Mutating a minibinder against a type III restriction enzyme endonuclease domain

The target is a type III restriction enzyme C-terminal endonuclease domain-containing protein from Bacillota.

Target sequence: MIGTRNYNLKQSYHFTERVSLYAPYTAKLQSVLFDGIRKGVFDSAKFDSQPELQFARVLESDTDVLNWLRPAPQEFNITYNHGHSYEPDFVVETENMIYLIEIKGEDKLNDPDVIAKKKRGIQYCEAASRWGEANGYKGWRYLFIPSQQIMPNSSFSWLARQFQEL

Starting binder sequence: MKIRIRFFLKFKDPKYAKEAVEVLRDLLGEEKVKVLDENSFEALVDEESEAYVTYKRQLFLKFLYKRGRISEDDVREEREEL

In silico complex, binder last:
């Protein structure tokens, strides 16, 4: 499969609307491209749930966040469980740390596939942190954020302190 | 664990491909990046450097797109666990 990244995002999805990230939006997200992103690696993104959309707004408002990535298909593939792959919901960079982020409903915590992805995500960040220490780069931390914890007034810094895993 | 990653890019000018190869070689070491032709290369990425290579690639792709240096919007990545 040929995939370029954010500019080919529109080839992977059929968008019927473009909406500012900063505009209220409560309708279905399947065909909506959000733009006006200021701290993203790319200036537009597609979200799969209202908590993910709200989380992007939380990232945009947090002064410690330097860059964030909402991976489109094939943009950030992590291999797990012998050839399976997944993409994190977000990758977030602050001055001191990079976070690999999964947002999931609390009712999914015991799903074997969710557990396997989480285990690999933690291992991925541990390996990255070892390499960063040896080569003068910042560490990585895995965040598993319950979607129910993401509110309009949430702080990314607080979420990171509560839900990071090592 | 070793992961083979092969990037296929179509550059408007071979100097942009050379620039990309230099960035990856600085990150990974000369022996871990193999040029396949003037527009494509293969990188061997270990588990410990994978996160940084993957993230740096996205920043680099953003740079290329914003400057129109890619001859096509064709970026292909092949991953294989070794």

All structures and outcomes here are computed predictions, untested by experiment.

1. How does the binder mutation set E50A+K62F+K66F alter the interaction with the target? The predicted interaction is greatly diminished, so the starting sequence remains the working design. In the binder's second helix, Lys62 originally rests against target Val41, Glu50 grazes the target, and Lys66 makes no lasting contact. The variant cannot be placed reliably, and no single mutation can be blamed.

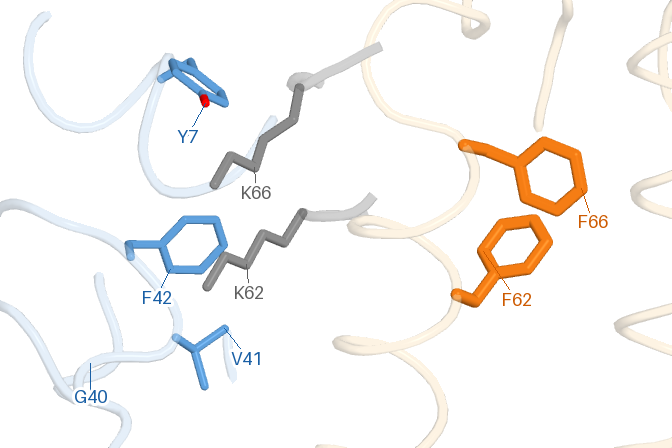
K62F+K66F near target Tyr7, Val41 and Phe42, with old side chains gray, new ones orange and target residues blue. These views use one predicted model apiece and draw its polar contacts as dashes; the text follows the consensus of the predictions, so the two can differ.

2. Is binding increased, decreased or unchanged by A51M+K66I+R76D? Sharply decreased, in the prediction, with no dependable binding position. Binder Ala51 sits against target Tyr124 and Trp140, while the other two residues make little or no contact. Methionine may be too large for the space beside those rings.

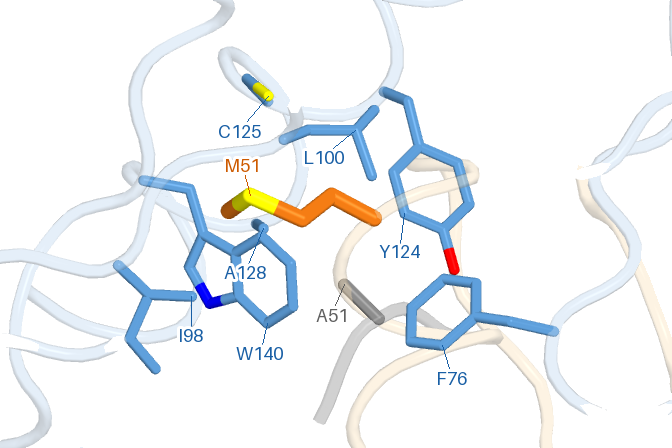
A51M near target Ile98, Tyr124 and Trp140.

3. Does binding get worse or better with E47Y+Y55M+V75S? Much worse, the model predicts, and no convincing complex forms. Binder Tyr55 lies against target Val91, Ile98 and Trp140 and hydrogen-bonds to target Glu93. Methionine keeps hydrophobic character but lacks both ring and hydroxyl, which plausibly matters more than the two peripheral mutations.

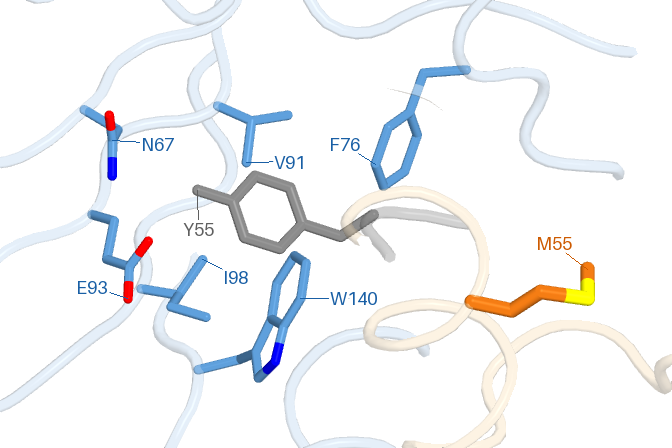
Y55M near target Val91, Glu93, Ile98 and Trp140.

4. Does the A51S+Q58N+Y65K variant gain or lose affinity? It loses a great deal of predicted affinity, and its placement is uncertain. Binder Gln58 hydrogen-bonds to the backbone of target Glu75, which the shorter asparagine may not reach. The other mutations put a polar group beside target Trp140 and remove a ring from target Tyr7 and Phe42, so all three could contribute.

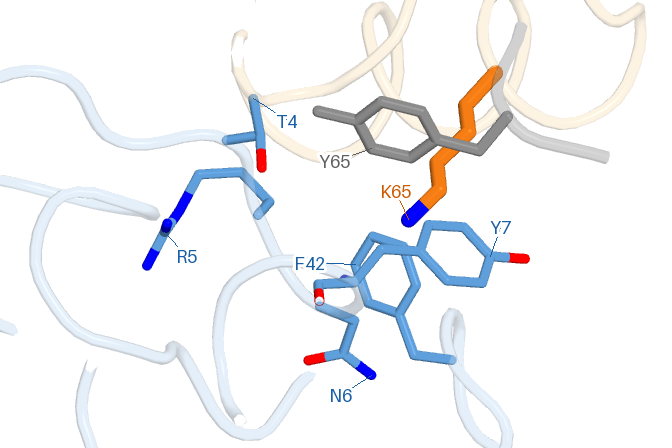
Y65K near target Tyr7 and Phe42.

5. Does E47D+Y52L+D74E make the binder stick better? No, modelled binding is far worse, with no trustworthy arrangement. Binder Tyr52 nestles among target Trp131, Tyr137 and Trp140, hydrogen-bonding to Trp140 and the Lys138 backbone. A leucine side chain cannot make those bonds, so it is a likelier cause than the two conservative acid swaps.

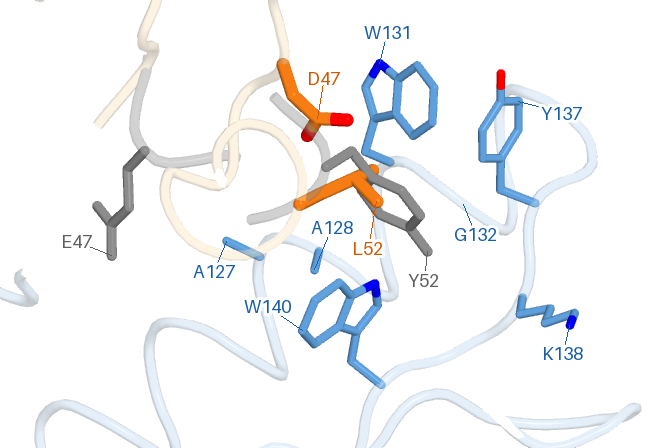
Y52L+E47D near target Ala127, Trp131, Tyr137 and Trp140.

6. Could M1I+T54A+Y65N weaken the interaction, or might it help? It is expected to weaken it severely, leaving no settled complex. Binder Thr54 leans on target Phe76, and binder Tyr65 on target Tyr7 and Phe42, while binder Met1 has no steady partner. Shrinking both helix residues probably leaves those aromatic surfaces less well covered.

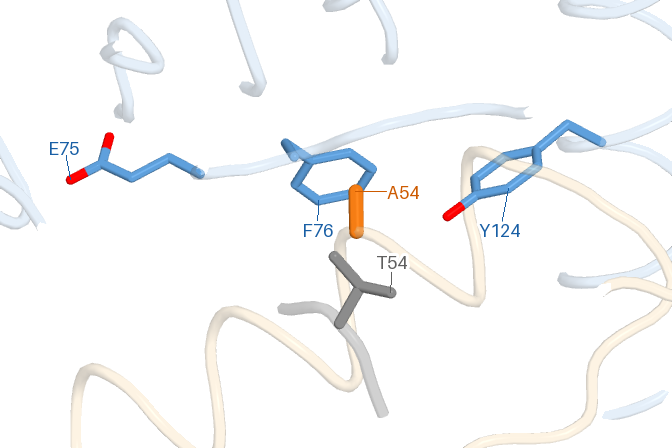
T54A near target Glu75, Phe76 and Tyr124.

7. What does E48F+E50R+Y65N do to the interaction? The computed interaction is much diminished, and the binder's position becomes unclear. Binder Glu48 forms a salt bridge with target Arg130, which phenylalanine cannot keep. The variant also reverses a charge and again loses the binder's Tyr65 ring, so the causes cannot be separated.

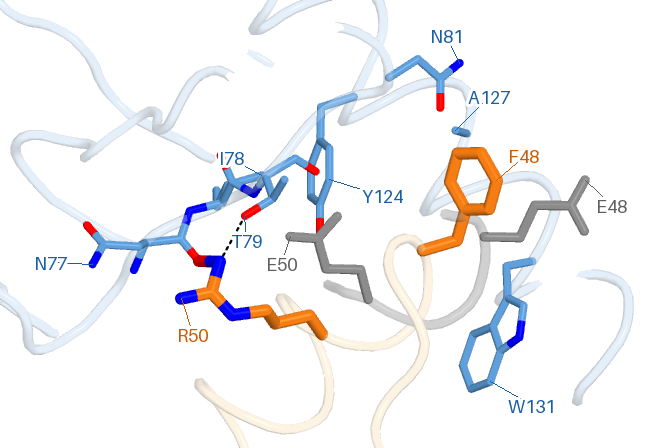
E50R+E48F near target Asn77, Tyr124, Ala127 and Trp131.

8. Does V45P+K62W+R76Y leave binding increased, decreased or unchanged? Increased, by prediction, and this becomes the working design. Where binder Lys62 touched target Val41, tryptophan covers both Val41 and Phe42 and hydrogen-bonds to the Val41 backbone. Binder Pro45 and Tyr76 make no lasting contact. The binder also shifts: its Arg79 gains a hydrogen bond to the target's Asn77 backbone, and its Tyr52 leaves target Ala128. The broad ring may help, though its effect is not isolated.

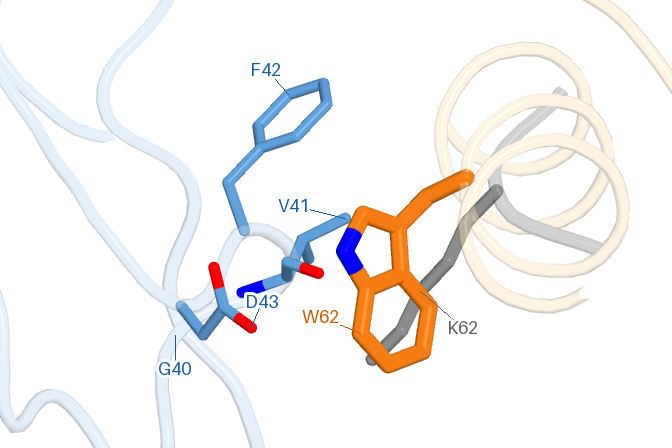
K62W near target Val41 and Phe42.

9. Is binding worse or better with A17P+F60K+K66R? Far worse, according to the model, which finds no reliable fit. None of the three original residues touches the target steadily, so the contacts do not explain this result.

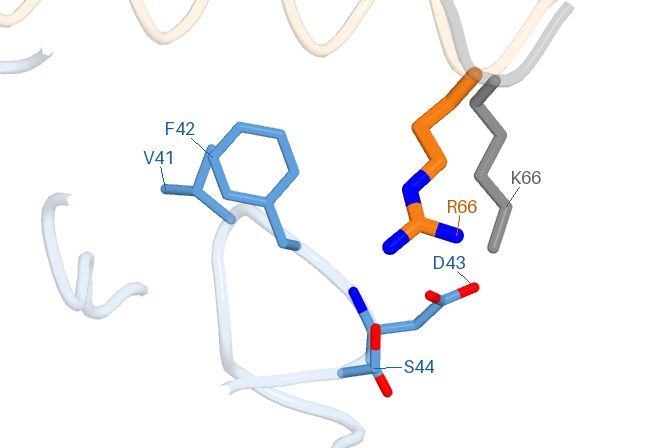
K66R near target Val41, Phe42 and Asp43.

10. Does E48L+T54I gain or lose affinity for the target? Predicted affinity falls steeply, and no clear binding mode remains. Leucine removes the charge that pairs binder Glu48 with target Arg130, while isoleucine adds bulk against target Phe76. Either could outweigh any benefit of extra hydrophobic surface.

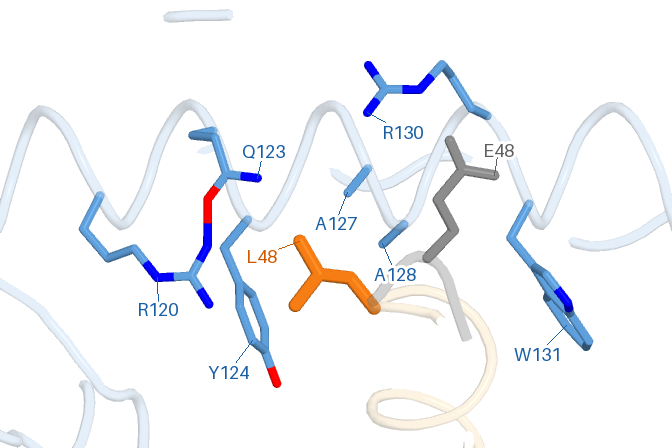
E48L near target Ala127, Arg130 and Trp131.

11. Will M1H+E48Y+R79S make the binder hold on better? No, binding is predicted to be much worse, with no secure placement. Tyrosine cannot form the salt bridge to target Arg130, and serine is probably too short to replace binder Arg79 at target Asn77. Binder Met1 only brushes target Arg120, making it a weaker suspect.

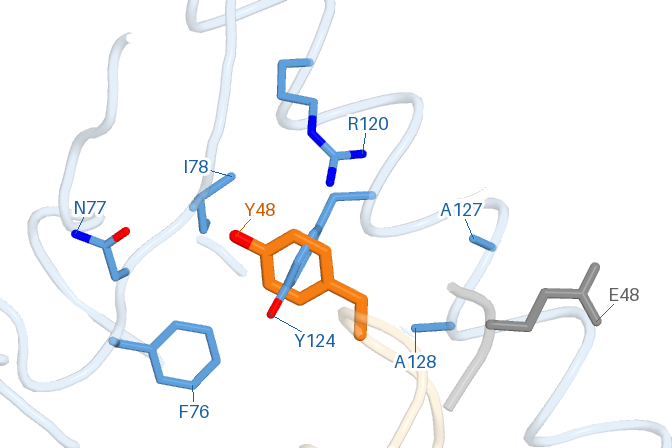
E48Y near target Arg120, Tyr124 and Ala127.

12. Could W62L+E72Q+R79A weaken the interaction, or strengthen it? The model weakens it greatly and cannot settle on a complex. Three contacts are disturbed together: binder Trp62 with target Val41 and Phe42, binder Glu72 with target Arg5, and binder Arg79 with target Asn77. Leucine and alanine offer no side-chain hydrogen bonds, which may be part of the cost.

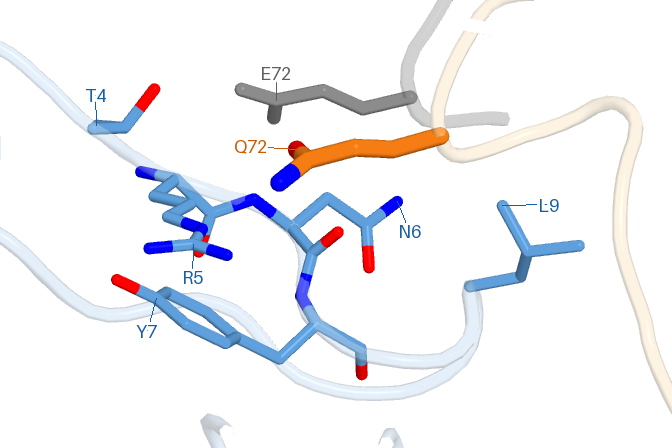
E72Q near target Arg5, Asn6 and Tyr7.

13. How does A17P+R57M+W62K alter the interaction? The predicted interaction is enhanced, giving a new working design. Back at position 62, lysine gives up tryptophan's hydrogen bond but lies along target Leu9, Val41 and Phe42 and forms a salt bridge with target Glu75. A hydrocarbon stem with a charged tip seems to suit this mixed patch. The starting lysine lacked that bridge, so context probably matters, although binder Met57 only skims the target and Pro17 has no steady contact. Binder Glu50 trades a salt bridge with target Arg120 for a hydrogen bond to target Tyr124. The binder's Gln58 bonds to the target's Glu75 backbone, its Leu61 meets target Tyr7, and its Arg79 loses the bond to target Asn77.

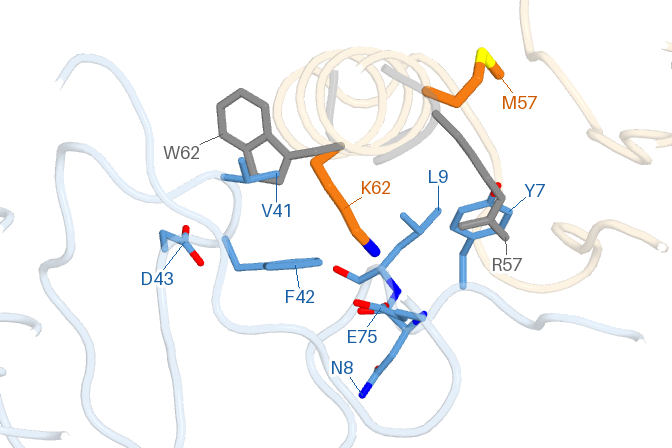
W62K+R57M near target Tyr7, Leu9, Val41, Phe42 and Glu75.

14. Is binding increased, decreased or unchanged with Y55R+K62M+Y76R? Heavily decreased, as computed. Binder Arg55 forms a salt bridge with target Glu93 but gives up tyrosine's contacts with target Val91, Ile98 and Trp140. Binder Met62 keeps only target Val41, binder Arg76 loses tyrosine's contact with target Asn6, and binder Tyr65 leaves target Leu9 and Lys10. One new charge pair apparently cannot repay the lost packing and the lost bridge to target Glu75.

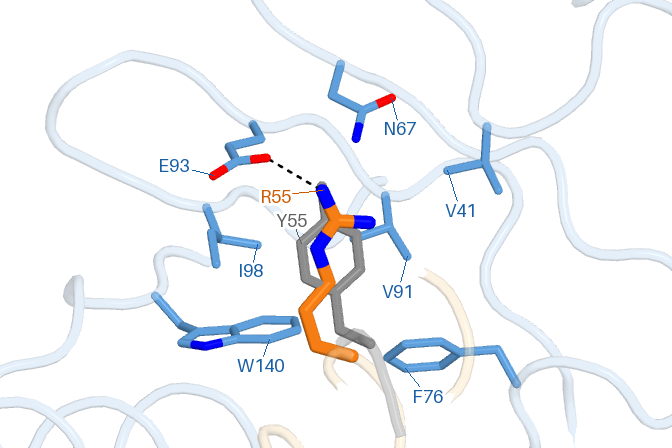
Y55R near target Val91, Glu93, Ile98 and Trp140.

15. Does E48H+S49K make binding worse or better? Worse, the prediction says. Both new side chains still touch target Trp131, but the salt bridge to target Arg130 disappears, as does binder Glu50's hydrogen bond to target Tyr124. Removing an acid and adding a lysine near that arginine probably spoils the charge match.

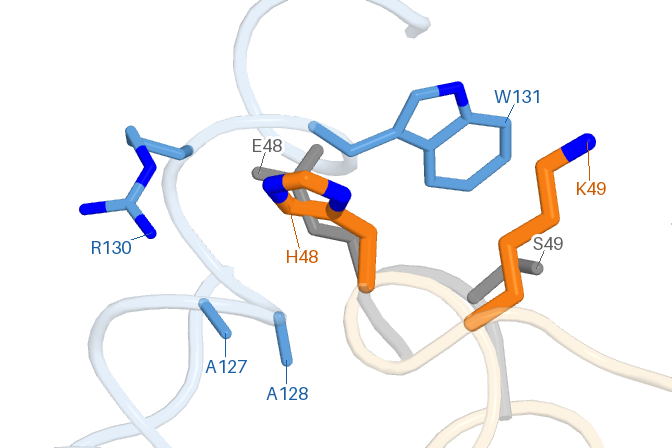
E48H+S49K near target Ala127, Arg130 and Trp131.

16. Is affinity gained or lost with E47L+E50D+Q58M? Modelled affinity is lost, by a wide margin. Binder Asp50 keeps the hydrogen bond to target Tyr124, while Met58 touches more of the target but cannot bond to its Glu75 backbone. Despite some new contacts elsewhere, binder Leu27 parts from target Trp131 and Tyr137, and binder Glu48 loses its bridge to target Arg130. These particular contacts may be worth more than their replacements.

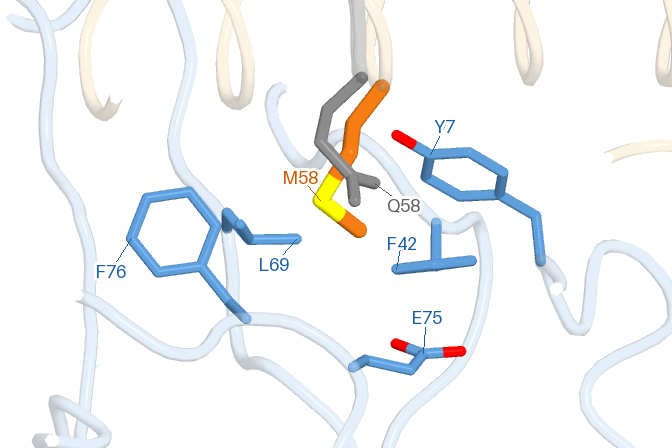
Q58M near target Tyr7, Phe42, Leu69 and Glu75.

17. Does L9I+F60K make the binder stick better? Yes, predicted binding improves, and both mutations join the working design. Neither position contacts the target steadily, before or after, but binder Tyr55 gains a hydrogen bond to target Asn67. An indirect adjustment of the helix is possible, though the contacts do not reveal which mutation is responsible.

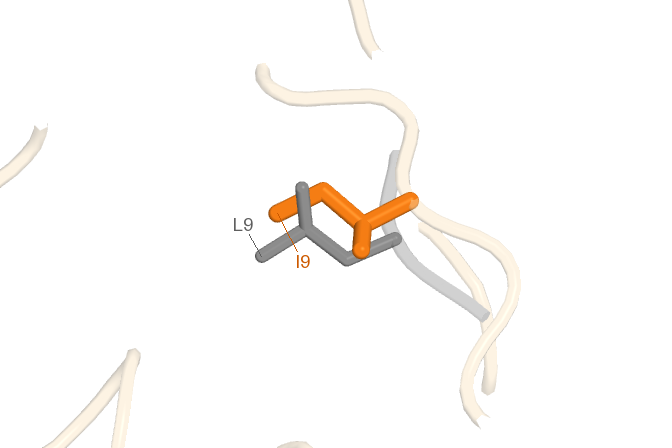
L9I, with no target residue close enough to be drawn.

18. Could A51S+Y52R+E77P weaken the interaction, or improve it? It is predicted to weaken it drastically, leaving no credible complex. Binder Glu77 pairs backbone to backbone with target Arg5, forms a salt bridge with it, and hydrogen-bonds to target Tyr7. Proline has neither the charge nor a backbone amide hydrogen. Serine and arginine also bring more polar groups to the aromatic surface around target Trp140, so each mutation is suspect.

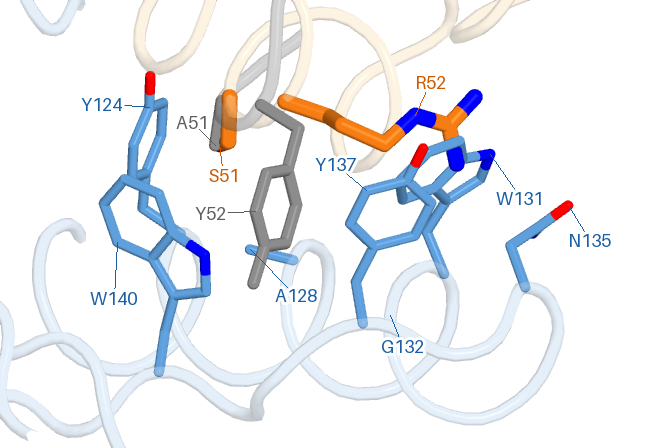
Y52R+A51S near target Tyr124, Trp131, Tyr137 and Trp140.

The best design comes from trial 17 and is predicted to bind far better than the start, with a confidently modelled interface. It carries L9I+A17P+V45P+R57M+F60K+R76Y, with position 62 back to lysine.

Final sequence: MKIRIRFFIKFKDPKYPKEAVEVLRDLLGEEKVKVLDENSFEALPDEESEAYVTYKMQLKLKFLYKRGRISEDDVYEEREEL

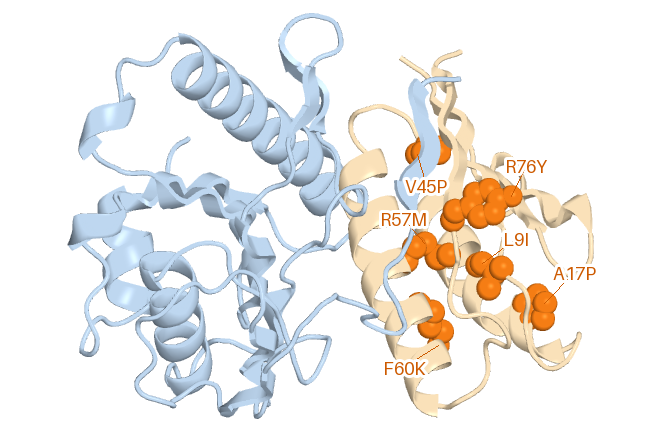
The whole final complex, with the target pale blue, the binder pale orange and side chains that differ from the start as orange spheres.

What, then, does this target want from a binder? The predictions favor a second helix with a small Ala51 against target Tyr124 and Trp140, and tyrosines at 52 and 55 that combine ring packing with hydrogen bonds. They favor polar partners at specific places: binder Glu48 for target Arg130, binder Glu50 for target Tyr124, and binder Gln58 and Lys62 for the backbone and charge of target Glu75. Binder Thr54, Leu61 and Tyr65 extend the packing. Alongside the helix, binder Val75, Glu77 and Arg79 pair through their backbones with the target's N-terminal stretch.

The predictions disfavor variants that remove the acid at 48, enlarge 51, replace Gln58 or the tyrosines at 52, 55 and 65, or put proline at 77, although each of these was tried only with other mutations. Most retained mutations make little direct contact, which suggests preserving the central side chains and varying the positions around them.